The binder covers a surface of short strands and loops on a collagen-like protein from Sinomicrobium, where acidic side chains lie among aromatic rings and exposed backbone. It is a nanobody, numbered sequentially along its chain, as is the target. All structures here are computed, and every verdict on binding is a prediction from a model, not a measurement.

Target: MKRILALLVVTSLAFVSCEGDQGPPGEDGLDGAIGTTYDFFVDFNESNGYSHTLLFADKGIEVFESDGVLVYRSSEYYEDPEGEIDIWKPLSQRVYFTNGDILEYDFEHTFGEVNIFLGGNIEDFGTLSDEYTQNQLFRIIVAPSDFINNANVNLNDYNSVVKELQSYKLNRQ

Starting nanobody: EVQLVESGGGLVQTGDSLRLSCAASGSTIPFFMMAWFRQAPGKQRELVARVSLSGRTYYADFAKVRFTISRDTAKQTVYLQMSSLRPEDTAVYYCAVKLDGLDYWGQGTQVTVSS

Structure prediction before any mutation:
Amino acid sequence: MKRILALLVVTSLAFVSCEGDQGPPGEDGLDGAIGTTYDFFVDFNESNGYSHTLLFADKGIEVFESDGVLVYRSSEYYEDPEGEIDIWKPLSQRVYFTNGDILEYDFEHTFGEVNIFLGGNIEDFGTLSDEYTQNQLFRIIVAPSDFINNANVNLNDYNSVVKELQSYKLNRQ
Amino acid sequence: EVQLVESGGGLVQTGDSLRLSCAASGSTIPFFMMAWFRQAPGKQRELVARVSLSGRTYYADFAKVRFTISRDTAKQTVYLQMSSLRPEDTAVYYCAVKLDGLDYWGQGTQVTVSS
Repeated sequence: MKRILALLVVTSLAFVSCEGDQGPPGEDGLDGAIGTTYDFFVDFNESNGYSHTLLFADKGIEVFESDGVLVYRSSEYYEDPEGEIDIWKPLSQRVYFTNGDILEYDFEHTFGEVNIFLGGNIEDFGTLSDEYTQNQLFRIIVAPSDFINNANVNLNDYNSVVKELQSYKLNRQ
Repeated sequence: EVQLVESGGGLVQTGDSLRLSCAASGSTIPFFMMAWFRQAPGKQRELVARVSLSGRTYYADFAKVRFTISRDTAKQTVYLQMSSLRPEDTAVYYCAVKLDGLDYWGQGTQVTVSS
């Protein structure tokens, strides 16, 4: 499971989402956090109900009612000469175990918050190894609802989503 | 201000049923996660069950068969139906909700199950 190294990779990728930008996001109210990515780690424990809530205002991210939220999880990375590159897969995400257990990572959101939580058919999440519950890496992307609902956008292909969202943002300039 | 008002606790006998209620107020938006925790004397607080905004549930192992969590989002209320109560279920039961990234807790309601 990812640990300190995954945190370092997350930090370097976060620079990409915010680098070069010296001012606040967006010029009009509809351009708030469009295209913004935010990376974070979650520990799922009994004490937090195997869930995590993130408040966008605490991170300086303004999300409008016309926006939606995409969530991705990385459990793997590959190495490239410039560093480690996370492999992002979308939520809802399922892990299938050989004993027939299914672990699900799922989320719900409003324009102000996102909640990430465990599900599936597992009776006791406390029996999961730390690899599935501790230091779990997530990425949030804020995108307009019409972009998210566009049938021509493949939300399962993270790199395509980032590229298409960048094009969407530039076309509104 | 968010306030949680728990009710329905009391003294019951082994095998009895009991329904706990927790009314949450102080917000016009729905709570994402509503939960019940319990704490027996000398023990750590432990999760009993939680329910997401869309109704997705999770139960601690001791609660799976005998307890049912539910919520009424319009009333901002979470319930815990407890059946076939046992002396080891004796504890203070706490309601918990999340709003705006913060956890809020009720004062707790005592459940005592006599043998």

Each mutant carries one or more swaps in the nanobody and is compared with the reference, the best design up to that point.

## Mutant 1: S52T and L99V

Together, S52T in CDR2 and L99V in CDR3 are predicted to boost binding greatly. T52 rests against target F117 as serine did, though in this model it lacks serine's hydrogen bond to target E108. V99, like leucine, only grazes target E113. These contacts don't explain the gain, and neither swap can be credited alone. Both enter the reference.

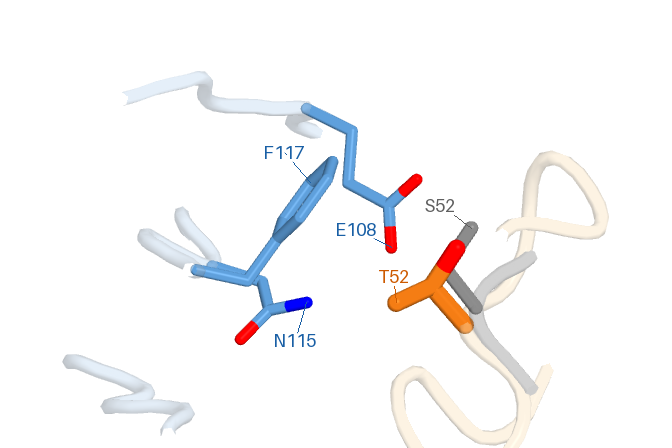
S52T near target E108, N115 and F117, with the old side chain gray, the new one orange and target residues blue. Here and below, any dashes link polar atoms that lie close in one sampled model; some don't hold up in repeat predictions, and the text doesn't count them.

## Mutant 2: R56D and K98Q

R56D in CDR2 with K98Q in CDR3 leaves predicted binding about level. Aspartate stays against target F117 but gives up arginine's salt bridges to target E104 and D106. Meanwhile Q98 hydrogen-bonds to the backbone of target N48 and T53, which lysine only brushed, and binder D100 reaches target L55. Gains may offset losses. The reference stands.

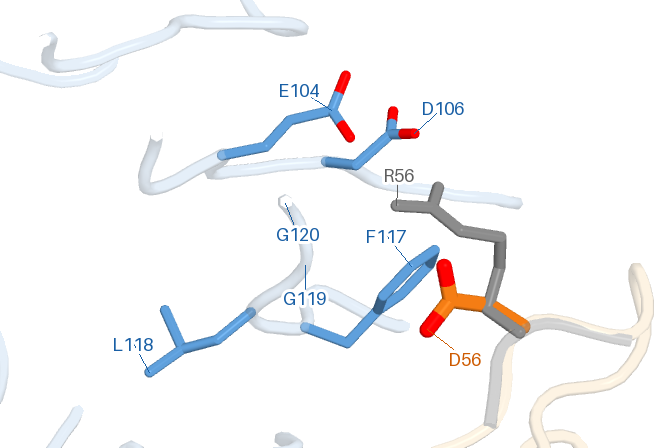
R56D beside target E104, D106 and F117.

## Mutant 3: M33E, R56K and Y58H

Combining M33E in CDR1 with R56K and Y58H in CDR2 comes out far behind in the prediction. The model cannot place this mutant with confidence, so there are no new contacts to read. The swaps alter R56's salt-bridging group, replace Y58 where it meets target Y50, D124 and F125, and add acid near an acidic surface. Any could contribute, and none is kept.

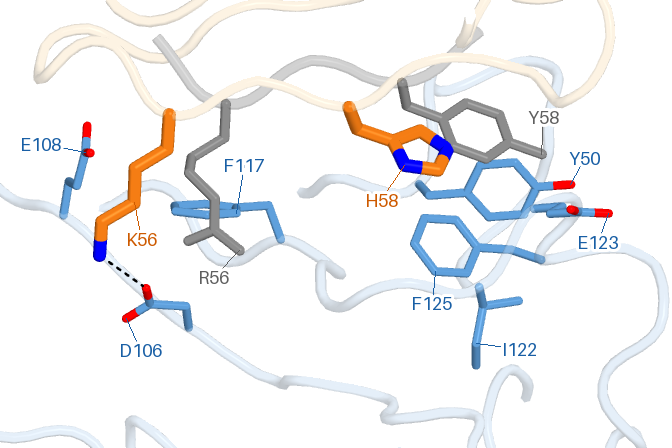
Y58H and R56K with target Y50, D106, F117 and F125.

## Mutant 4: Y58F

On its own, Y58F is predicted to diminish binding sharply. Phenylalanine still lies against target Y50, D124 and F125, but without the hydroxyl it cannot hydrogen-bond to D124 or the F125 backbone. That suggests a ring here needs its polar tip. Tyrosine stays.

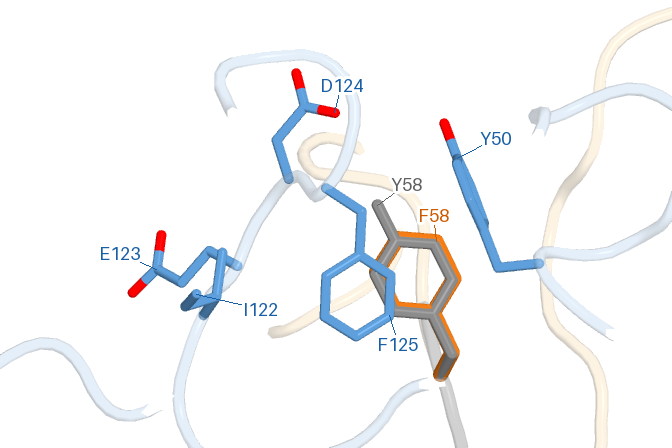
Y58F near target Y50, D124 and F125, with the old binder laid onto the new pose.

## Mutant 5: F32Y and V99S

This mutant pairs F32Y in CDR1 with V99S and comes out behind in the prediction. Y32 gains a hydrogen bond to target T110 but loses phenylalanine's contact with target T53, E108 and H109. S99 has no lasting contact with the target. The new bond may not repay the lost packing, and both swaps are dropped.

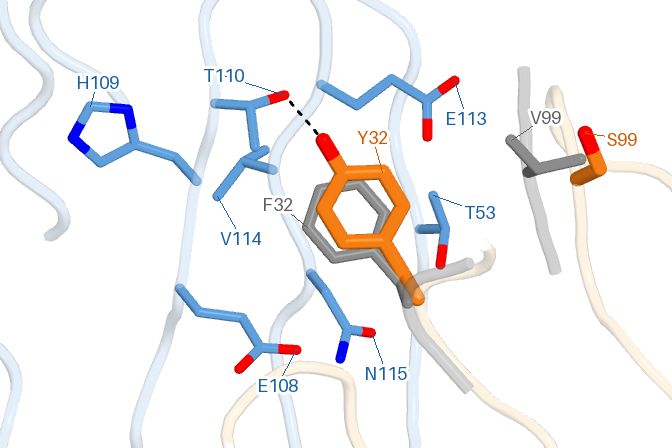
F32Y and V99S around target T53, H109, T110 and E113.

## Mutant 6: F32W and Y58Q

F32W plus Y58Q is predicted to diminish binding. The bulkier W32 shifts toward target S51 and F117 and hydrogen-bonds to target E108, leaving H109, T110 and E113 behind. Q58 touches only target F125, without tyrosine's hydrogen bonds. Binder framework residues F37 and L47 also lose contacts with target S47 and E46, hinting at a wider disturbance. The reference is unchanged.

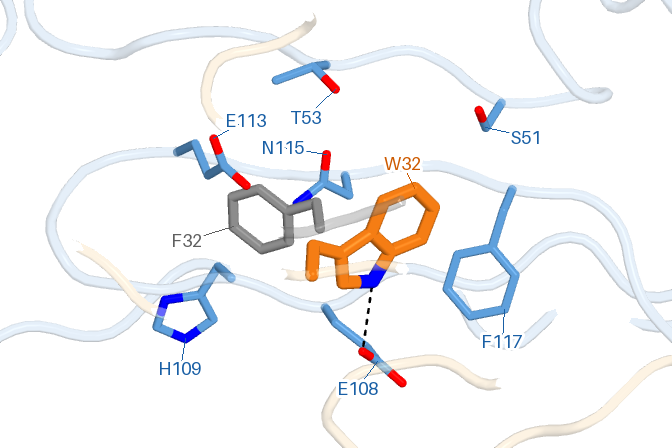
F32W among target S51, E108, N115 and F117.

## Mutant 7: G101A

Adding a methyl group to CDR3 with G101A puts the design behind in the prediction. Glycine skims target T53, L55 and E113, whereas alanine holds no steady contact, and binder D100 now sits near the like-charged target D58. The loop may depend on glycine's small size or flexibility, so G101 remains.

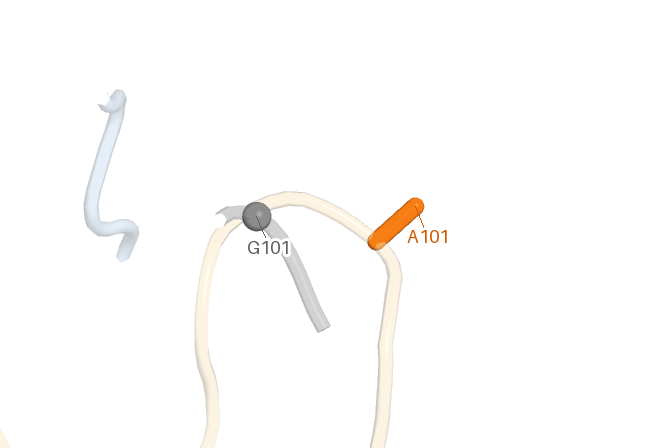
G101A, with the old binder laid onto the new pose and no target residue close enough to draw.

## Mutant 8: F32H and Y58L

With F32H and Y58L, the prediction hardly moves. H32 covers less of the target than phenylalanine but hydrogen-bonds to target E108. L58 retains packing against target Y50 and F125 without tyrosine's hydrogen bonds, while binder L47, R50 and K64 pick up contacts. The hydroxyl is therefore dispensable in this combination, perhaps through compensation elsewhere. Neither swap is adopted.

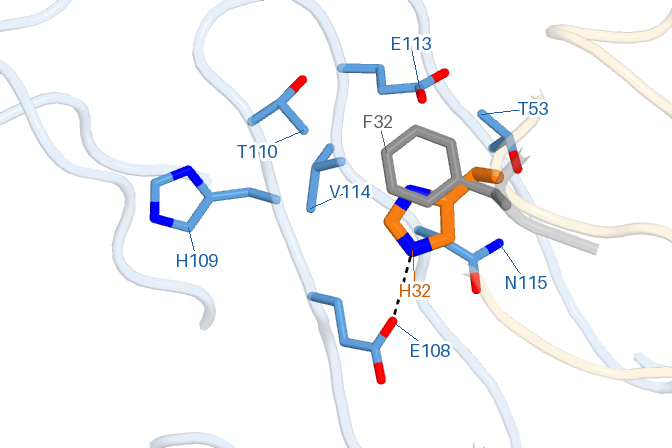
F32H near target E108, E113 and N115.

## Mutant 9: L53K, S54N and Y58K

The CDR2 swaps L53K, S54N and Y58K are predicted to diminish binding severely. No reliable pose emerges. In the reference, binder L53 and S54 hold target E108 through their backbone and the serine hydroxyl, while Y58 lies against aromatic rings. Disturbing both sites may be too much, though the cause cannot be isolated. All are discarded.

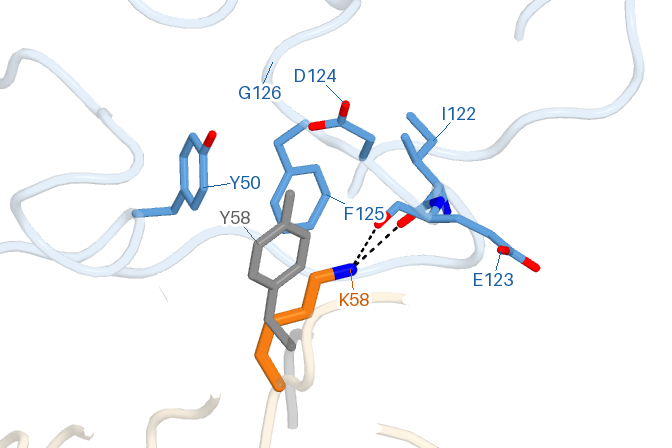
Y58K with target Y50, D124 and F125.

## Mutant 10: Y59I

Y59I, at the edge of CDR2, makes little difference to predicted binding. Both side chains make only glancing contact with target E123, so this position probably contributes little. The reference keeps Y59.

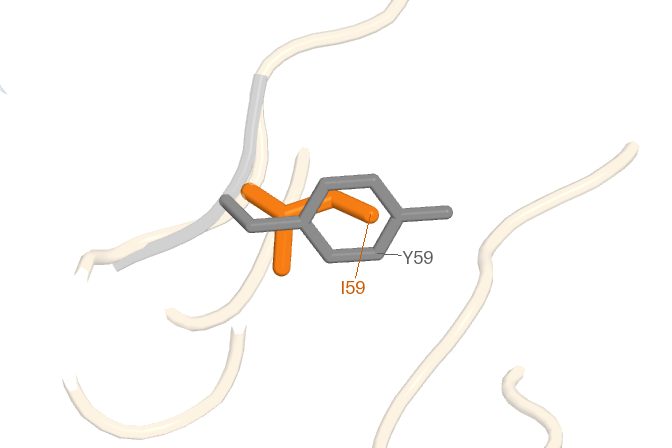
Y59I, with no target residue close enough to draw.

## Mutant 11: F32L

The single swap F32L comes out ahead in the prediction. Leucine keeps contact with target H109, E113 and N115, adds V114, and lets go of T53, E108 and T110. Binder L47 also settles against target G49. A compact, branched side chain seems to fit this stretch of strand better than a ring does. L32 joins the reference.

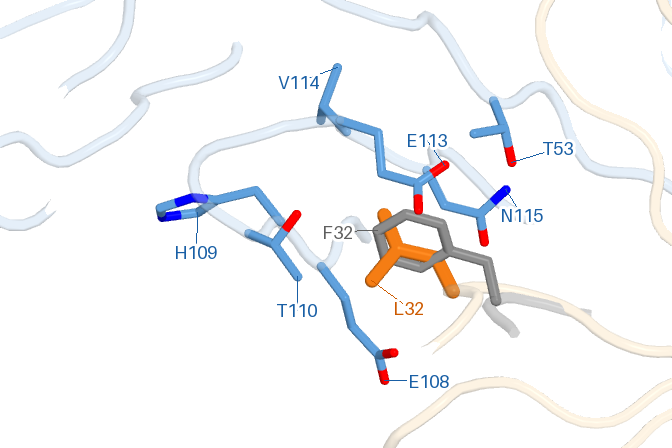
F32L against target H109, E113, V114 and N115.

## Mutant 12: S54Y, Y58F and K98Y

Taken together, S54Y, Y58F and K98Y are predicted to diminish binding. Y54 keeps its backbone bond to target E108 but trades serine's side-chain bond for packing. F58 loses the bond to the target F125 backbone. Y98 preserves lysine's bond to the target S47 backbone and packs against that residue. Extra aromatic contact apparently fails to offset the lost hydrogen bonds, and the reference holds.

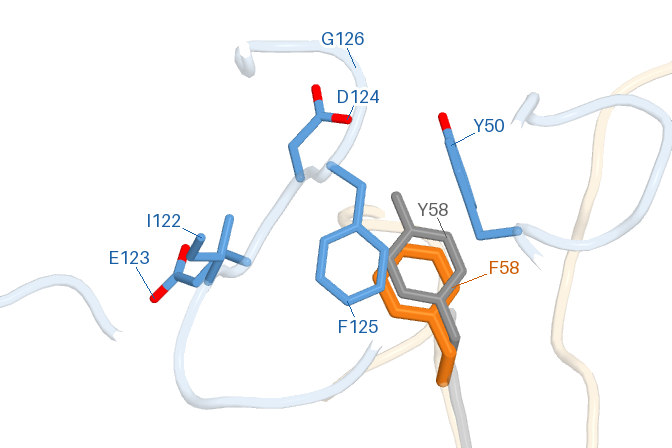
Y58F beside target Y50, D124 and F125.

## Mutant 13: L32A, L53Y and Y58T

L32A, L53Y and Y58T leave the design far behind in the prediction. A32 makes a backbone bond to target E113 but packs only against N115. T58 loses target Y50 and the bond to the F125 backbone, while Y53 simply maintains the backbone bond to target E108. Shrinking positions 32 and 58 together plausibly removes too much packing. Nothing carries forward.

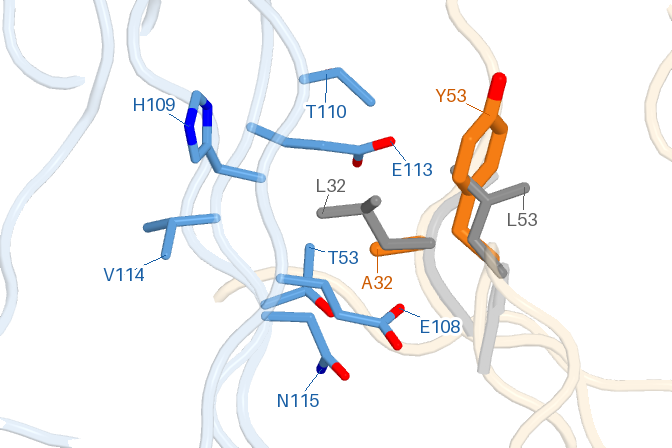
L32A and L53Y near target E108, H109, E113 and N115.

## Mutant 14: M33L and V99L

Predicted binding is essentially unchanged by M33L with V99L. L33 packs against target S51, which methionine only grazed, while L99 loosens valine's contact with target T53. These small changes may cancel, and the reference stays as it is.

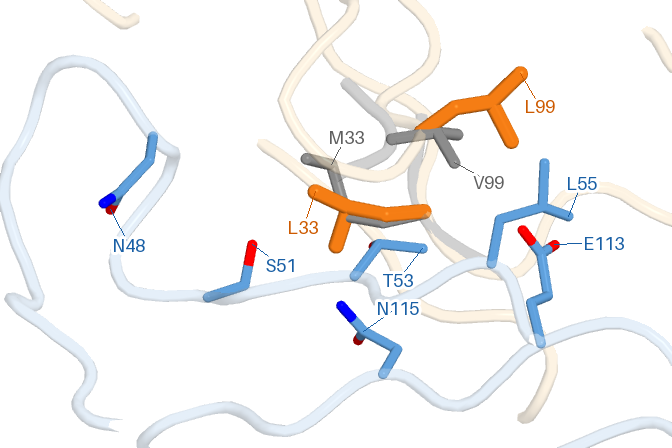
M33L and V99L around target S51, T53 and E113.

## Mutant 15: I29L, M33L and K98Q

I29L and M33L in CDR1, joined by K98Q, are predicted to boost binding. L29 packs against target F111, where isoleucine only skirted the neighboring T110 and G112, and L33 again meets target S51. Q98 exchanges lysine's bond to the target S47 backbone for hydrogen bonds to the N48 backbone and T53. Binder R50 gains a bond to target S51, and binder D100 bonds to target T53 and L55.

Glutamine's amide can both donate and accept hydrogen bonds, which may suit this exposed strand. No swap is isolated here, and all three enter the reference.

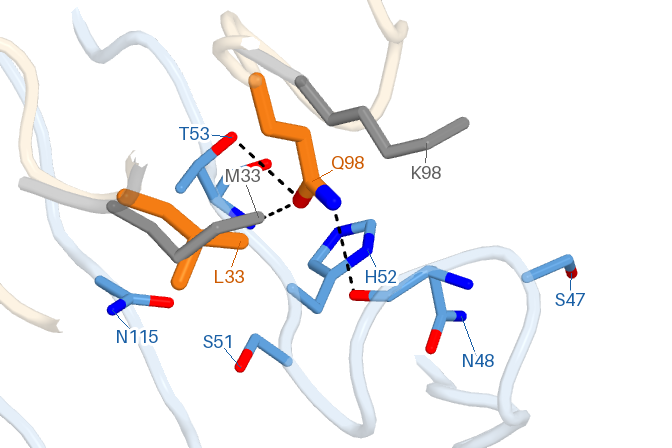
K98Q and M33L beside target N48, S51 and T53.

## Mutant 16: Y58F

In this new background, Y58F comes out far behind in the prediction. The ring still meets target Y50 and F125, but the bond to the F125 backbone disappears. So do the bonds from binder L32 to target N115 and binder R50 to target S51, suggesting that the hydroxyl helps seat the wider interface. Y58 is retained.

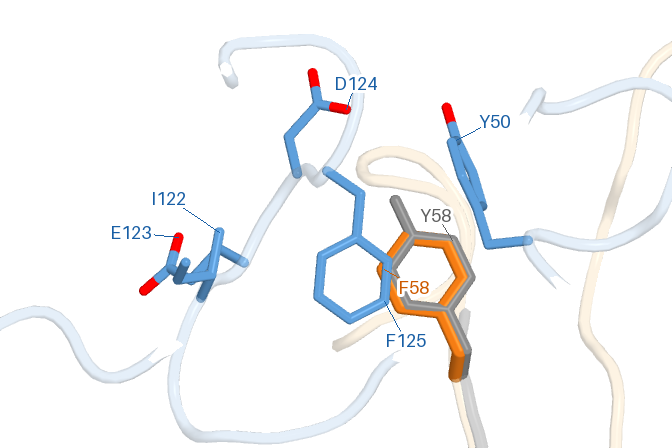
Y58F next to target Y50, E123 and F125.

## What this target wants

The best design is mutant 15, carrying I29L, F32L, M33L, S52T, K98Q and L99V. It is confidently modelled and comes out far ahead of the start in the prediction.

Final nanobody: EVQLVESGGGLVQTGDSLRLSCAASGSTLPFLLMAWFRQAPGKQRELVARVTLSGRTYYADFAKVRFTISRDTAKQTVYLQMSSLRPEDTAVYYCAVQVDGLDYWGQGTQVTVSS

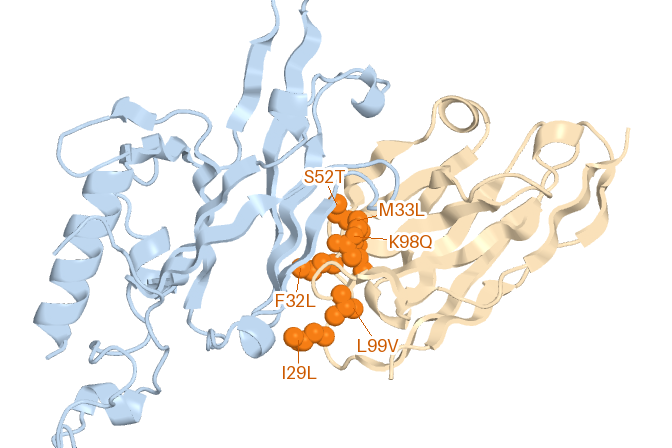
The whole final complex, with the target pale blue, the binder pale orange and side chains that differ from the start as orange spheres.

The predictions favor tyrosine at binder position 58, packed against target Y50 and F125 and bonded to the F125 backbone, and leucine at 32, against target H109 and E113 to N115. Both are supported by single swaps, as is glycine at 101.

With less direct evidence, they favor small hydroxyl side chains at binder 52 and 54 for target E108, and arginine at 56 for target E104 and D106, although a mutant lacking it held level. Binder R50 and Q98 supply hydrogen bonds to exposed target backbone, while leucines at 29 and 33 cover target F111 and S51.

The predictions argue against phenylalanine at 58 and alanine at 101. Mutants with larger rings or alanine at 32, or with small or polar replacements at 58, also fall behind, though always alongside other swaps.